The target was the SUMO-conjugating enzyme UBC9 from Ancylostoma: MAGIAAGRLAEERKAWRKDHPFGFIAKPVKNPDGTLNLFNWECAIPGKKDTIWEGGLYKIRMLFKDDFPSTPPKCKFEPPLFHPNVYPSGTVCLSLLDENKDWKPSITIKQLLIGIQDLLNNPNPDDPAQAEAYQIFCQNR

The starting design was a minibinder of 65 residues: QKYDLFSEEYFEEILKKSKTIKDLFIEIIKLGREFMKKHGSNEEIVEELHEFYRELLREFRKRNQ

The two are predicted to dock like this:
Amino acid sequence: MAGIAAGRLAEERKAWRKDHPFGFIAKPVKNPDGTLNLFNWECAIPGKKDTIWEGGLYKIRMLFKDDFPSTPPKCKFEPPLFHPNVYPSGTVCLSLLDENKDWKPSITIKQLLIGIQDLLNNPNPDDPAQAEAYQIFCQNR
Amino acid sequence: QKYDLFSEEYFEEILKKSKTIKDLFIEIIKLGREFMKKHGSNEEIVEELHEFYRELLREFRKRNQ
């Protein structure tokens, strides 16, 4: 399982280096021995134009498990960002990042980062009680 | 007690400005960004913003039944 995850993450890195959306950053961190840690990525999301986020660059860490892409990464804003769908710790609570909801193994790092950018100005407004329950559920992870 | 941004006057102002739940979310996000710019960002500050937000949501729902 770790070999499949590492292989997929190597493909994601190659694809990102070849082509990625303007202003976004996504790169694996380096291990102490100088090799890449493909399971820990330092990313950044630019604020979308014509939103309250415009002009900012929002740092977010992606942490992958050995069973990726069967499970999504944990995505965490560093430093913490206040948003109704983001935990006080900085952890993003989003159905796209939930293996039991909308996560699919075919979803790319590019698609995740764009989806999180969209979340910033489009918090889940549908049911505040359900949104609170969802936030509490994700917080207990 | 700790921060001027949590006054009852400001609480009421946000509720009056917000016609939809999305309006409320946008105003709360604006508050949070300005608050964290002034006071820094850490988990404790973000938790206080979430508690303020939950109280705003509860009152918004009550008024818009």
């Amino acid at each position: 399982m770790a070999g499949i995850a590492a292989g997929r993450l190597a493909e994601e890195r190659k694809a990102w280096r070849k082509d990625h959306p303007f202003g976004f950053i996504a790169k694996p961190v380096k291990n102490p021995d100088g090799t890449l840690n493909l399971f820990n990525w330092e990313c950044a999301i630019p604020g979308k134009k014509d939103t309250i986020w415009e002009g900012g660059l929002y740092k977010i860490r992606m942490l992958f498990k050995d069973d990726f892409p069967s499970t999504p990464p944990k995505c965490k804003f560093e430093p913490p960002l206040f948003h109704p769908n983001v935990y006080p710790s900085g952890t993003v609570c989003l159905s796209l990042l939930d293996e039991n909801k909308d996560w699919k193994p075919s979803i790319t790092i590019k698609q995740l980062l764009i989806g999180i950018q969209d979340l910033l100005n489009n918090p889940n407004p549908d049911d505040p009680a359900q949104a609170e329950a969802y936030q509490i559920f994700c917080q207990n992870r | 007690q700790k921060y001027d941004l949590f006054s009852e006057e400001y609480f009421e102002e946000i509720l009056k400005k917000s016609k939809t739940i999305k309006d409320l979310f946008i105003e709360i996000i604006k508050l949070g960004r300005e608050f964290m710019k002034k006071h820094g960002s850490n988990e404790e500050i973000v938790e206080e913003l979430h508690e303020f937000y939950r109280e705003l949501l509860r009152e918004f729902r009550k008024r818009n039944q």

The site consisted mostly of proline-rich target loops. The binder's second helix lay against target Ile52, Trp53 and Pro123, its third helix covered target Pro88, and both met target Phe82 and Pro84. All structures and outcomes here were computed, and none was confirmed by experiment.

We will compare each mutant with its parent, the best design up to that point. Edited residues always belong to the binder, and the partners they touch belong to the target.

## Mutant 1

The edits were Lys22 to Tyr, Met36 to Gln and Leu56 to Ala. Lys22 had hydrogen-bonded to target Asn122, Met36 had rested on Phe82, and Leu56 had no lasting contact.

The result was a predicted gain, and this became the parent. Tyr22 only grazed Asn121, but Gln36 hydrogen-bonded to the Pro80 backbone. An amide suits exposed loop backbone, though its contribution was not isolated.

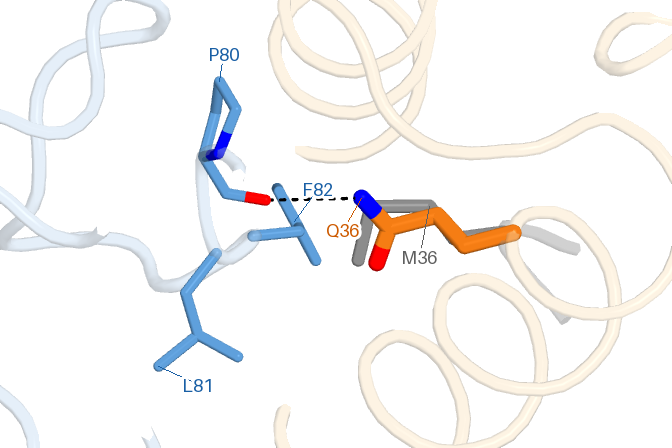
Met36 to Gln beside target Pro80, Leu81 and Phe82, with the old side chain gray, the new orange and the target blue. Dashes in these pictures mark polar contacts in a single prediction; the discussion ignores those that don't recur across predictions.

## Mutant 2

Next came Phe25 to Tyr, Ile28 to Val and Gln36 to Met, all in helix 2. Phe25 had touched target His83, Pro84 and Pro123, Ile28 had met Phe82, and Gln36 had bonded to Pro80.

The prediction was about level, so the parent stayed. Tyr25 kept only Pro84, Val28 kept Phe82, and Met36 gave up the backbone bond. The contacts did not explain why this cost so little.

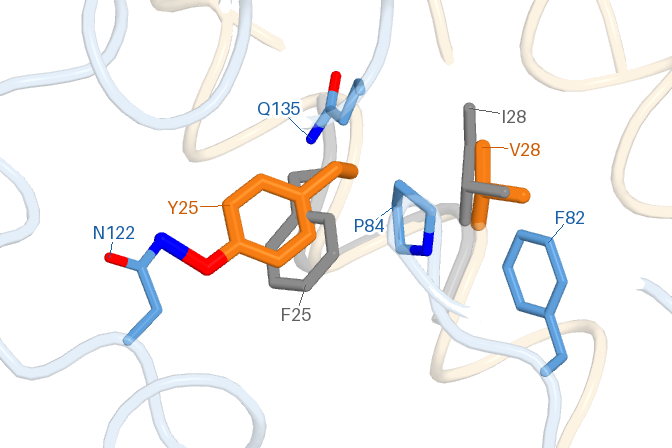
Phe25 to Tyr and Ile28 to Val near target Phe82 and Pro84, with the old binder overlaid on the new pose.

## Mutant 3

This mutant combined Ile26 to Val, Leu49 to His and Leu57 to Phe. The old residues had leaned on target Ile52, Phe82 and Asp126, respectively.

It came out behind in the prediction, with no reliable placement on the target. A polar histidine may have been a poor partner for the Phe82 ring.

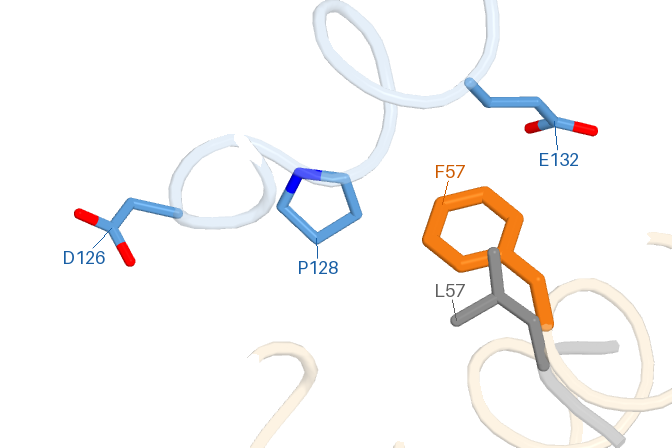
Leu57 to Phe with target Asp126, Pro128 and Glu132.

## Mutant 4

Ile26 to Leu came with Ser41 to Met. Ile26 had touched target Ile52, while Ser41, in the loop between the contacting helices, had met Pro79 and hydrogen-bonded to the Pro80 backbone.

A predicted loss followed, and the docking was uncertain. Methionine lacks serine's hydroxyl and leucine branches differently from isoleucine, so either could have mattered.

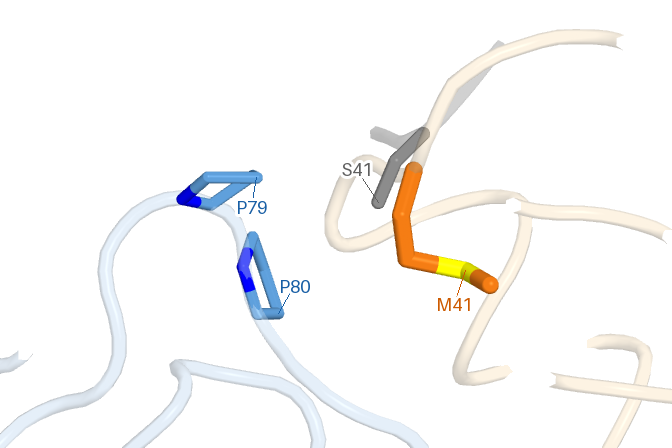
Ser41 to Met with target Pro79 and Pro80.

## Mutant 5

In helix 3, Glu47 to Gln and Leu49 to Arg changed residues that had sat against target Pro88 and Phe82, respectively.

The predicted loss was large, leaving no trustworthy arrangement to inspect. Burying a charge against Phe82 seemed the likelier problem.

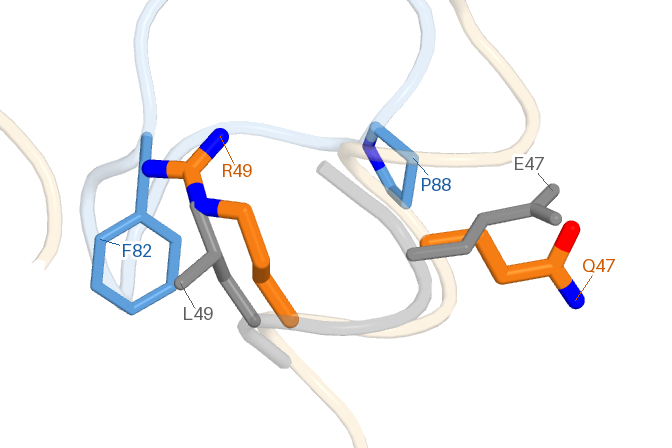
Leu49 to Arg and Glu47 to Gln near target Phe82 and Pro88, overlaid on the parent's pose.

## Mutant 6

Here the edits were Ile28 to Leu, Leu49 to Met and Arg61 to Met. Ile28 and Leu49 had both contacted target Phe82, and Arg61 had brushed Asp126, Asp127, Pro128 and Ala131.

This mutant fell far behind in the prediction and could not be placed with confidence. Reshaping two neighbours of Phe82 at once, or removing a positive charge near two aspartates, might have been responsible.

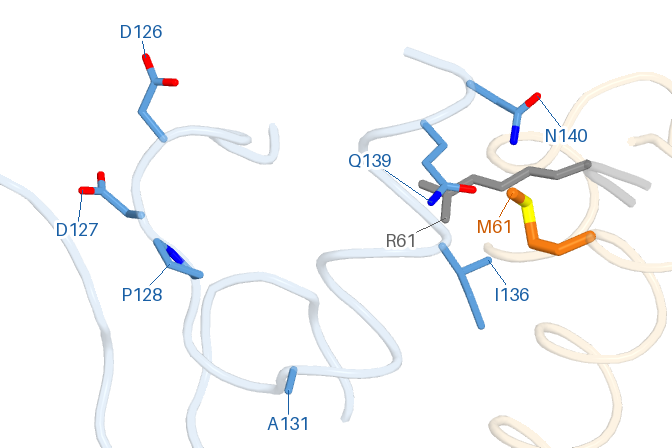
Arg61 to Met with target Asp126, Asp127, Pro128 and Ala131.

## Mutant 7

Helix 2 received Ile21 to Ser, Phe25 to Ala and Ile26 to Met. Ile21 had touched target Asp126, Phe25 had spanned His83, Pro84 and Pro123, and Ile26 had met Ile52.

A large predicted gain made this the parent. Ser21 hydrogen-bonded to Asp126, Ala25 sat against Pro123 and Pro125, and Met26 reached Ile52, Asn121 and Pro123. Binder Gln36 also gained a bond to the Phe82 backbone. Removing the bulky ring perhaps let the helix settle, but the three edits shared the credit.

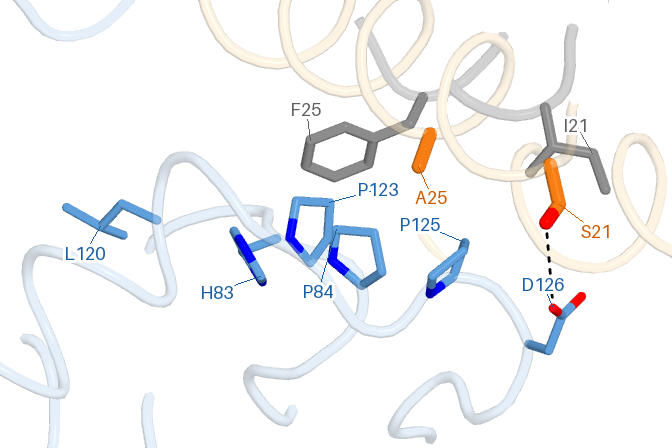
Phe25 to Ala and Ile21 to Ser near target Pro84, Pro123, Pro125 and Asp126.

## Mutant 8

Now consider Arg33 to Ala, Val46 to Ile and Tyr53 to Met. Arg33 had lain on target Trp53 and hydrogen-bonded to Tyr58 and the Ile52 backbone. Val46 had touched Pro80, Leu81, Phe82 and Pro88. Binder Tyr53 had covered Phe82, Pro84 and Pro128 and bonded to the Pro125 backbone.

The mutant came out far behind in the prediction. Ala33 merely grazed Trp53, Ile46 lost Leu81, and Met53 kept only Phe82 and Pro84. The missing hydrogen bonds were a plausible cause.

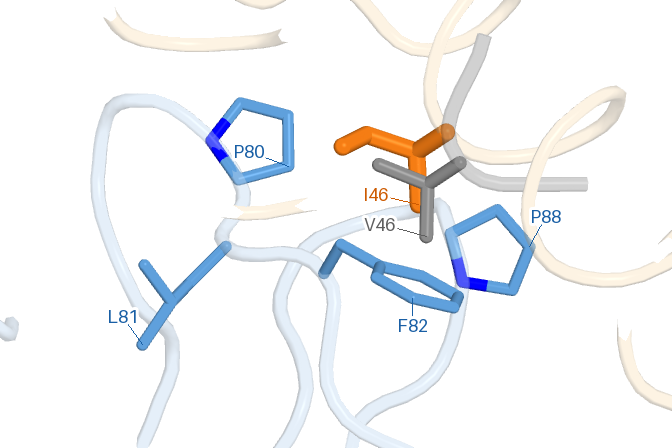
Val46 to Ile with target Pro80, Leu81, Phe82 and Pro88.

## Mutant 9

Tyr53 to Met returned, paired with Ser41 to Val. Tyr53 had bridged the target loops carrying Phe82 and Pro125, and Ser41 had touched Pro79.

Again there was a large predicted loss. Val41 met Pro79 and Pro80, but Met53 no longer bridged the loops, and binder Gln36 lost its backbone bonds. Two losses sharing Met53 suggested that tyrosine's ring and hydroxyl mattered, without proving it.

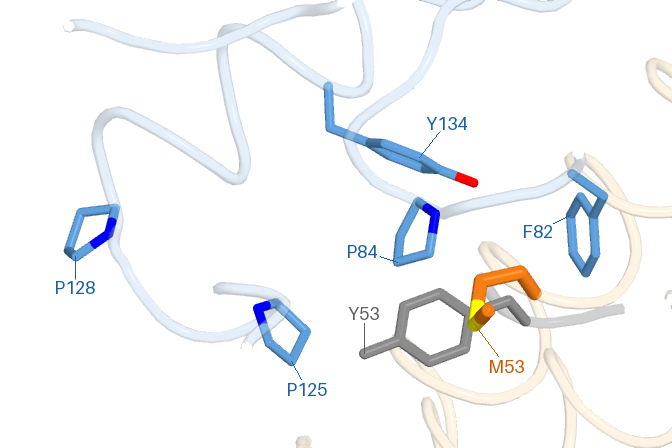
Tyr53 to Met with target Phe82, Pro84, Pro125 and Pro128.

## Mutant 10

The edits were Ser21 to Ile, Tyr22 to Lys and His50 to Tyr. Ser21 had bonded to target Asp126 and Tyr22 to the Asn121 backbone. His50, nestled among Phe82, Pro84 and Pro88, had bonded to the backbones of His83, Val86 and Ala129.

The prediction put this far behind. All those bonds disappeared, and Tyr50 bonded to Gln135 instead. Tyrosine probably could not reproduce the geometry of histidine's ring nitrogens, although the other edits may have contributed.

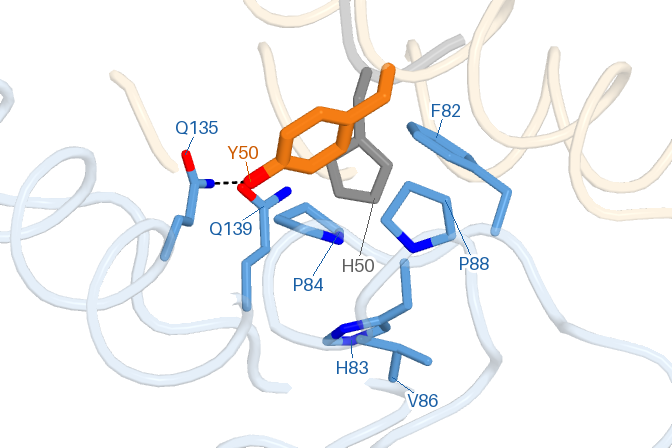
His50 to Tyr with target Phe82, His83, Val86 and Gln135.

## Mutant 11

This mutant carried Gln36 to Arg, Arg54 to Lys and Arg61 to Gln. Gln36 had bonded to the target backbone at Pro80 and Phe82, Arg54 had touched Gln130, and Arg61 had formed a salt bridge with Asp126.

It brought a predicted loss. Arg36 found backbone bonds at Pro79 and Pro80, but Lys54 only skimmed Gln135 and Gln61 hardly reached Asp126. Losing the charge pair was a likely cost.

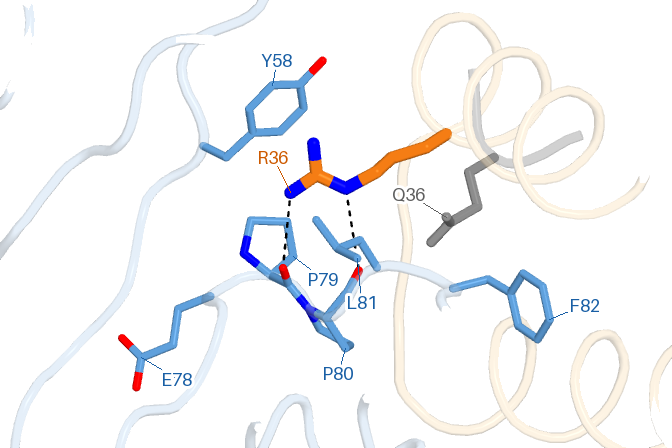
Gln36 to Arg with target Pro79, Pro80, Leu81 and Phe82.

## Mutant 12

Lys16 to Ser, Tyr22 to His and Ile28 to Ser came together. Lys16, in helix 1, had no steady partner, Tyr22 had engaged target Asn121 and Pro123, and Ile28 had touched Phe82.

The prediction hardly moved, and the parent was kept. His22 retained Pro123 without the Asn121 bond, and Ser28 just brushed Phe82. Neither that bond nor bulk at position 28 appeared essential.

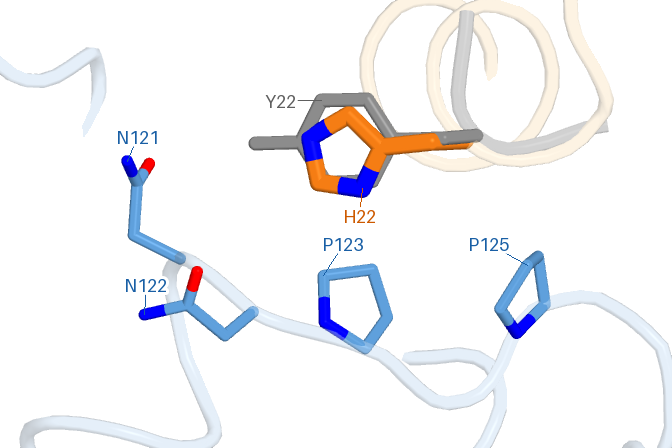
Tyr22 to His with target Asn121, Asn122, Pro123 and Pro125.

## Mutant 13

Then came Tyr3 to Phe, Ile28 to Ala and Lys62 to Arg. Only Ile28 had made a steady contact, with target Phe82.

This finished roughly even in the prediction and was not carried forward. Ala28 still met Phe82, suggesting that a methyl group sufficed there.

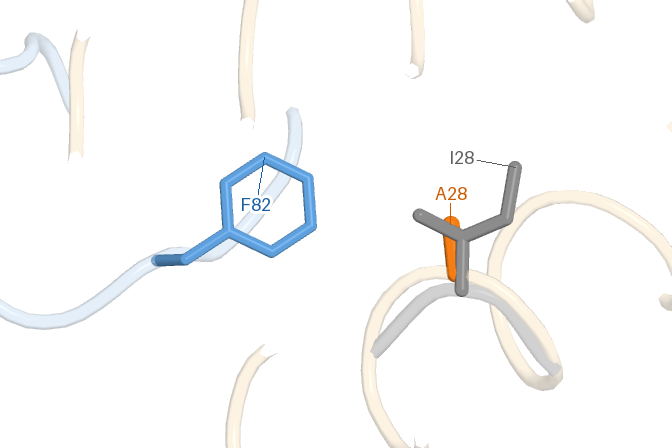
Ile28 to Ala beside target Phe82.

## Mutant 14

The edits were Met26 to Gln, Leu49 to Trp and Arg61 to Val. Met26 had lain across target Ile52, Asn121 and Pro123, Leu49 had touched Phe82, and Arg61 had paired with Asp126.

The mutant came out behind in the prediction. Trp49 spread over Phe82, His83 and Pro84, but Gln26 traded its packing for a bond to the Asn121 backbone, and Val61 lost touch. The broader aromatic contact apparently did not compensate.

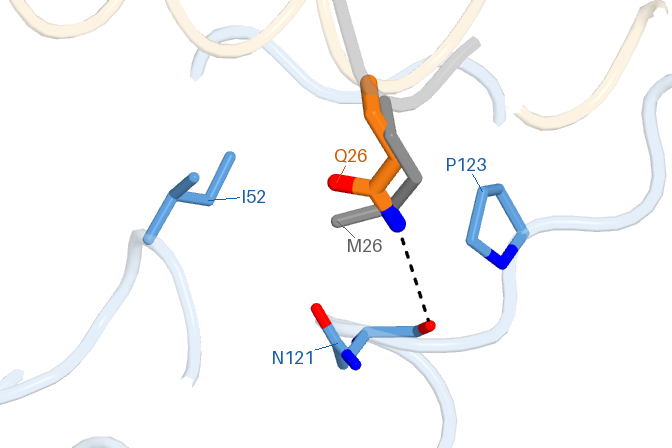
Met26 to Gln with target Ile52, Asn121 and Pro123.

## Mutant 15

Lys30 to Ile and Leu49 to Met changed residues resting on target Ile52 and Phe82, respectively.

The prediction was essentially unchanged, so the parent remained. Both new residues kept those partners, although binder Gln36 lost its backbone bonds. Methionine thus seemed an acceptable nonpolar substitute at 49, and unlikely to explain mutant 6 alone.

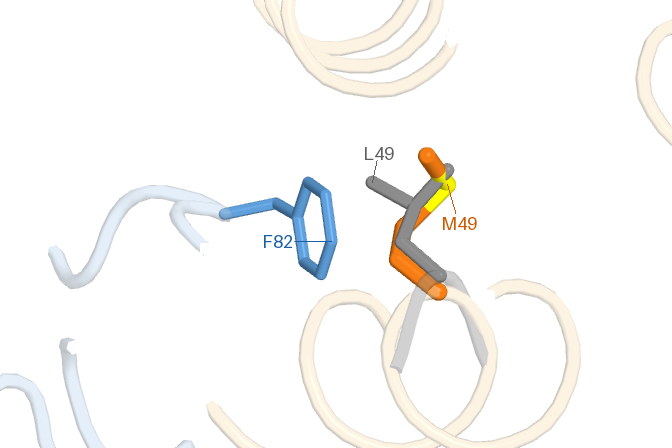
Leu49 to Met beside target Phe82.

## Mutant 16

Phe6 to Ser lay in a loop, and Glu55 to Leu in helix 3. Neither old residue had consistently touched the target.

The pair came out ahead in the prediction and became the parent. The new residues made no steady contact either, so the interface offered no explanation.

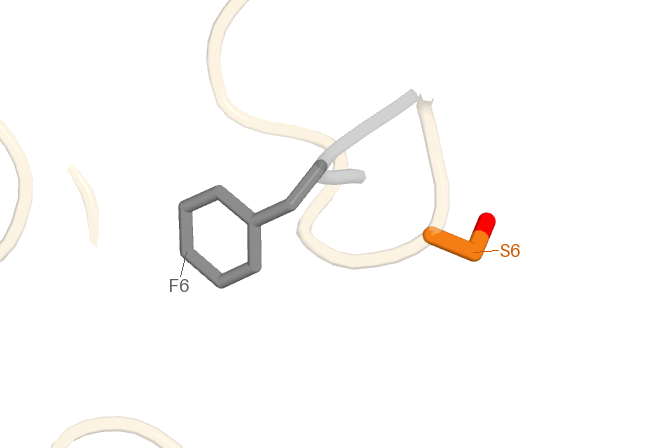
Phe6 to Ser, with no target residue near enough to draw.

## Mutant 17

His50 to Ile was joined by Arg61 to Lys. His50 had bonded to the target backbone at His83 and Val86, and Arg61 had held both the side chain and backbone of Asp126.

A large predicted loss resulted. Ile50 touched Phe82 and Pro88 but had no polar group for bonding, and Lys61 only grazed Pro125 and Asp126. Packing and charge alone seemed unable to replace well-placed hydrogen bonds.

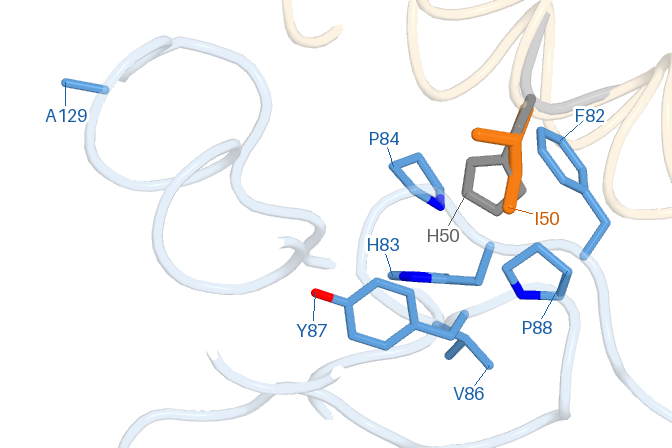
His50 to Ile with target Phe82, His83, Val86 and Pro88.

## Mutant 18

Gln36 to Asn shortened the amide that had bonded to target Pro80 and Phe82, while Leu49 to Asp replaced a nonpolar neighbour of Phe82.

The mutant landed far behind in the prediction, without a dependable pose. As in mutant 5, a charge beside Phe82 was the main suspect.

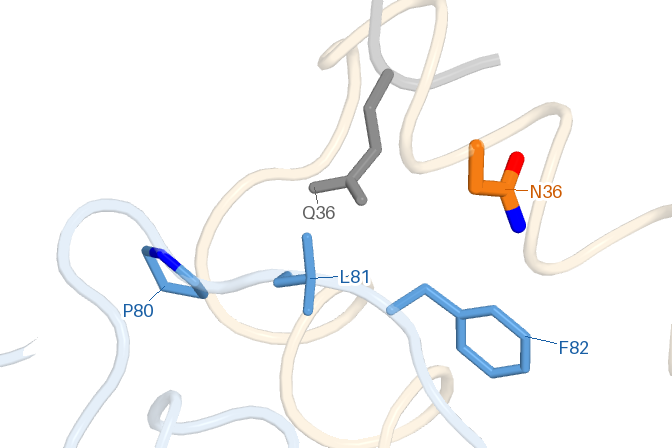
Gln36 to Asn near target Pro80, Leu81 and Phe82, overlaid on the parent's pose.

## The design and its lessons

The best design was mutant 16, which also carried the edits of mutants 1 and 7 and came out far ahead of the start in the prediction: QKYDLSSEEYFEEILKKSKTSYDLAMEIIKLGREFQKKHGSNEEIVEELHEFYRLALREFRKRNQ

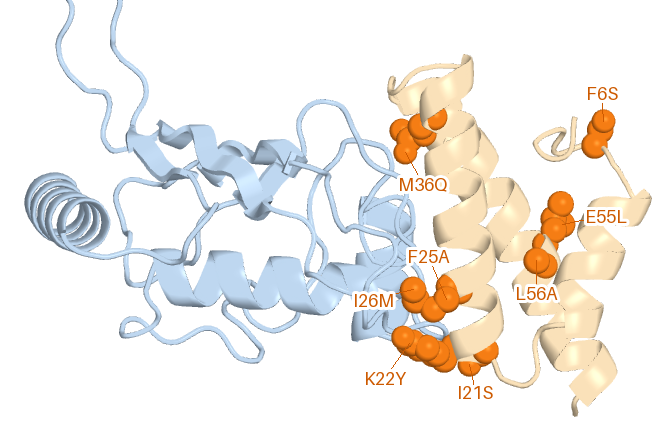
The final complex, with the target pale blue, the binder pale orange and side chains changed from the start as orange spheres.

So what did this target want? Edits always came in groups, so these lessons remain inferences. The predictions favored nonpolar cover for target Phe82, from binder Val46 and Leu or Met at 49, with Ile29 against target Ile52 and Trp53. They also favored polar anchors: binder His50 and Tyr53 on target loop backbone, Arg33 on target Tyr58, and Arg61 on target Asp126. Near target Pro123 and Pro125, they preferred small Ser21 and Ala25 together with flexible Met26. Binder Gln36 added backbone bonds, though some mutants lost these without penalty, and positions 22, 28 and 30 tolerated some change.

The changes to avoid, by these predictions, were charged, polar or very bulky residues at binder position 49, and replacements that removed the hydrogen bonds of binder Arg33, His50, Tyr53 or Arg61.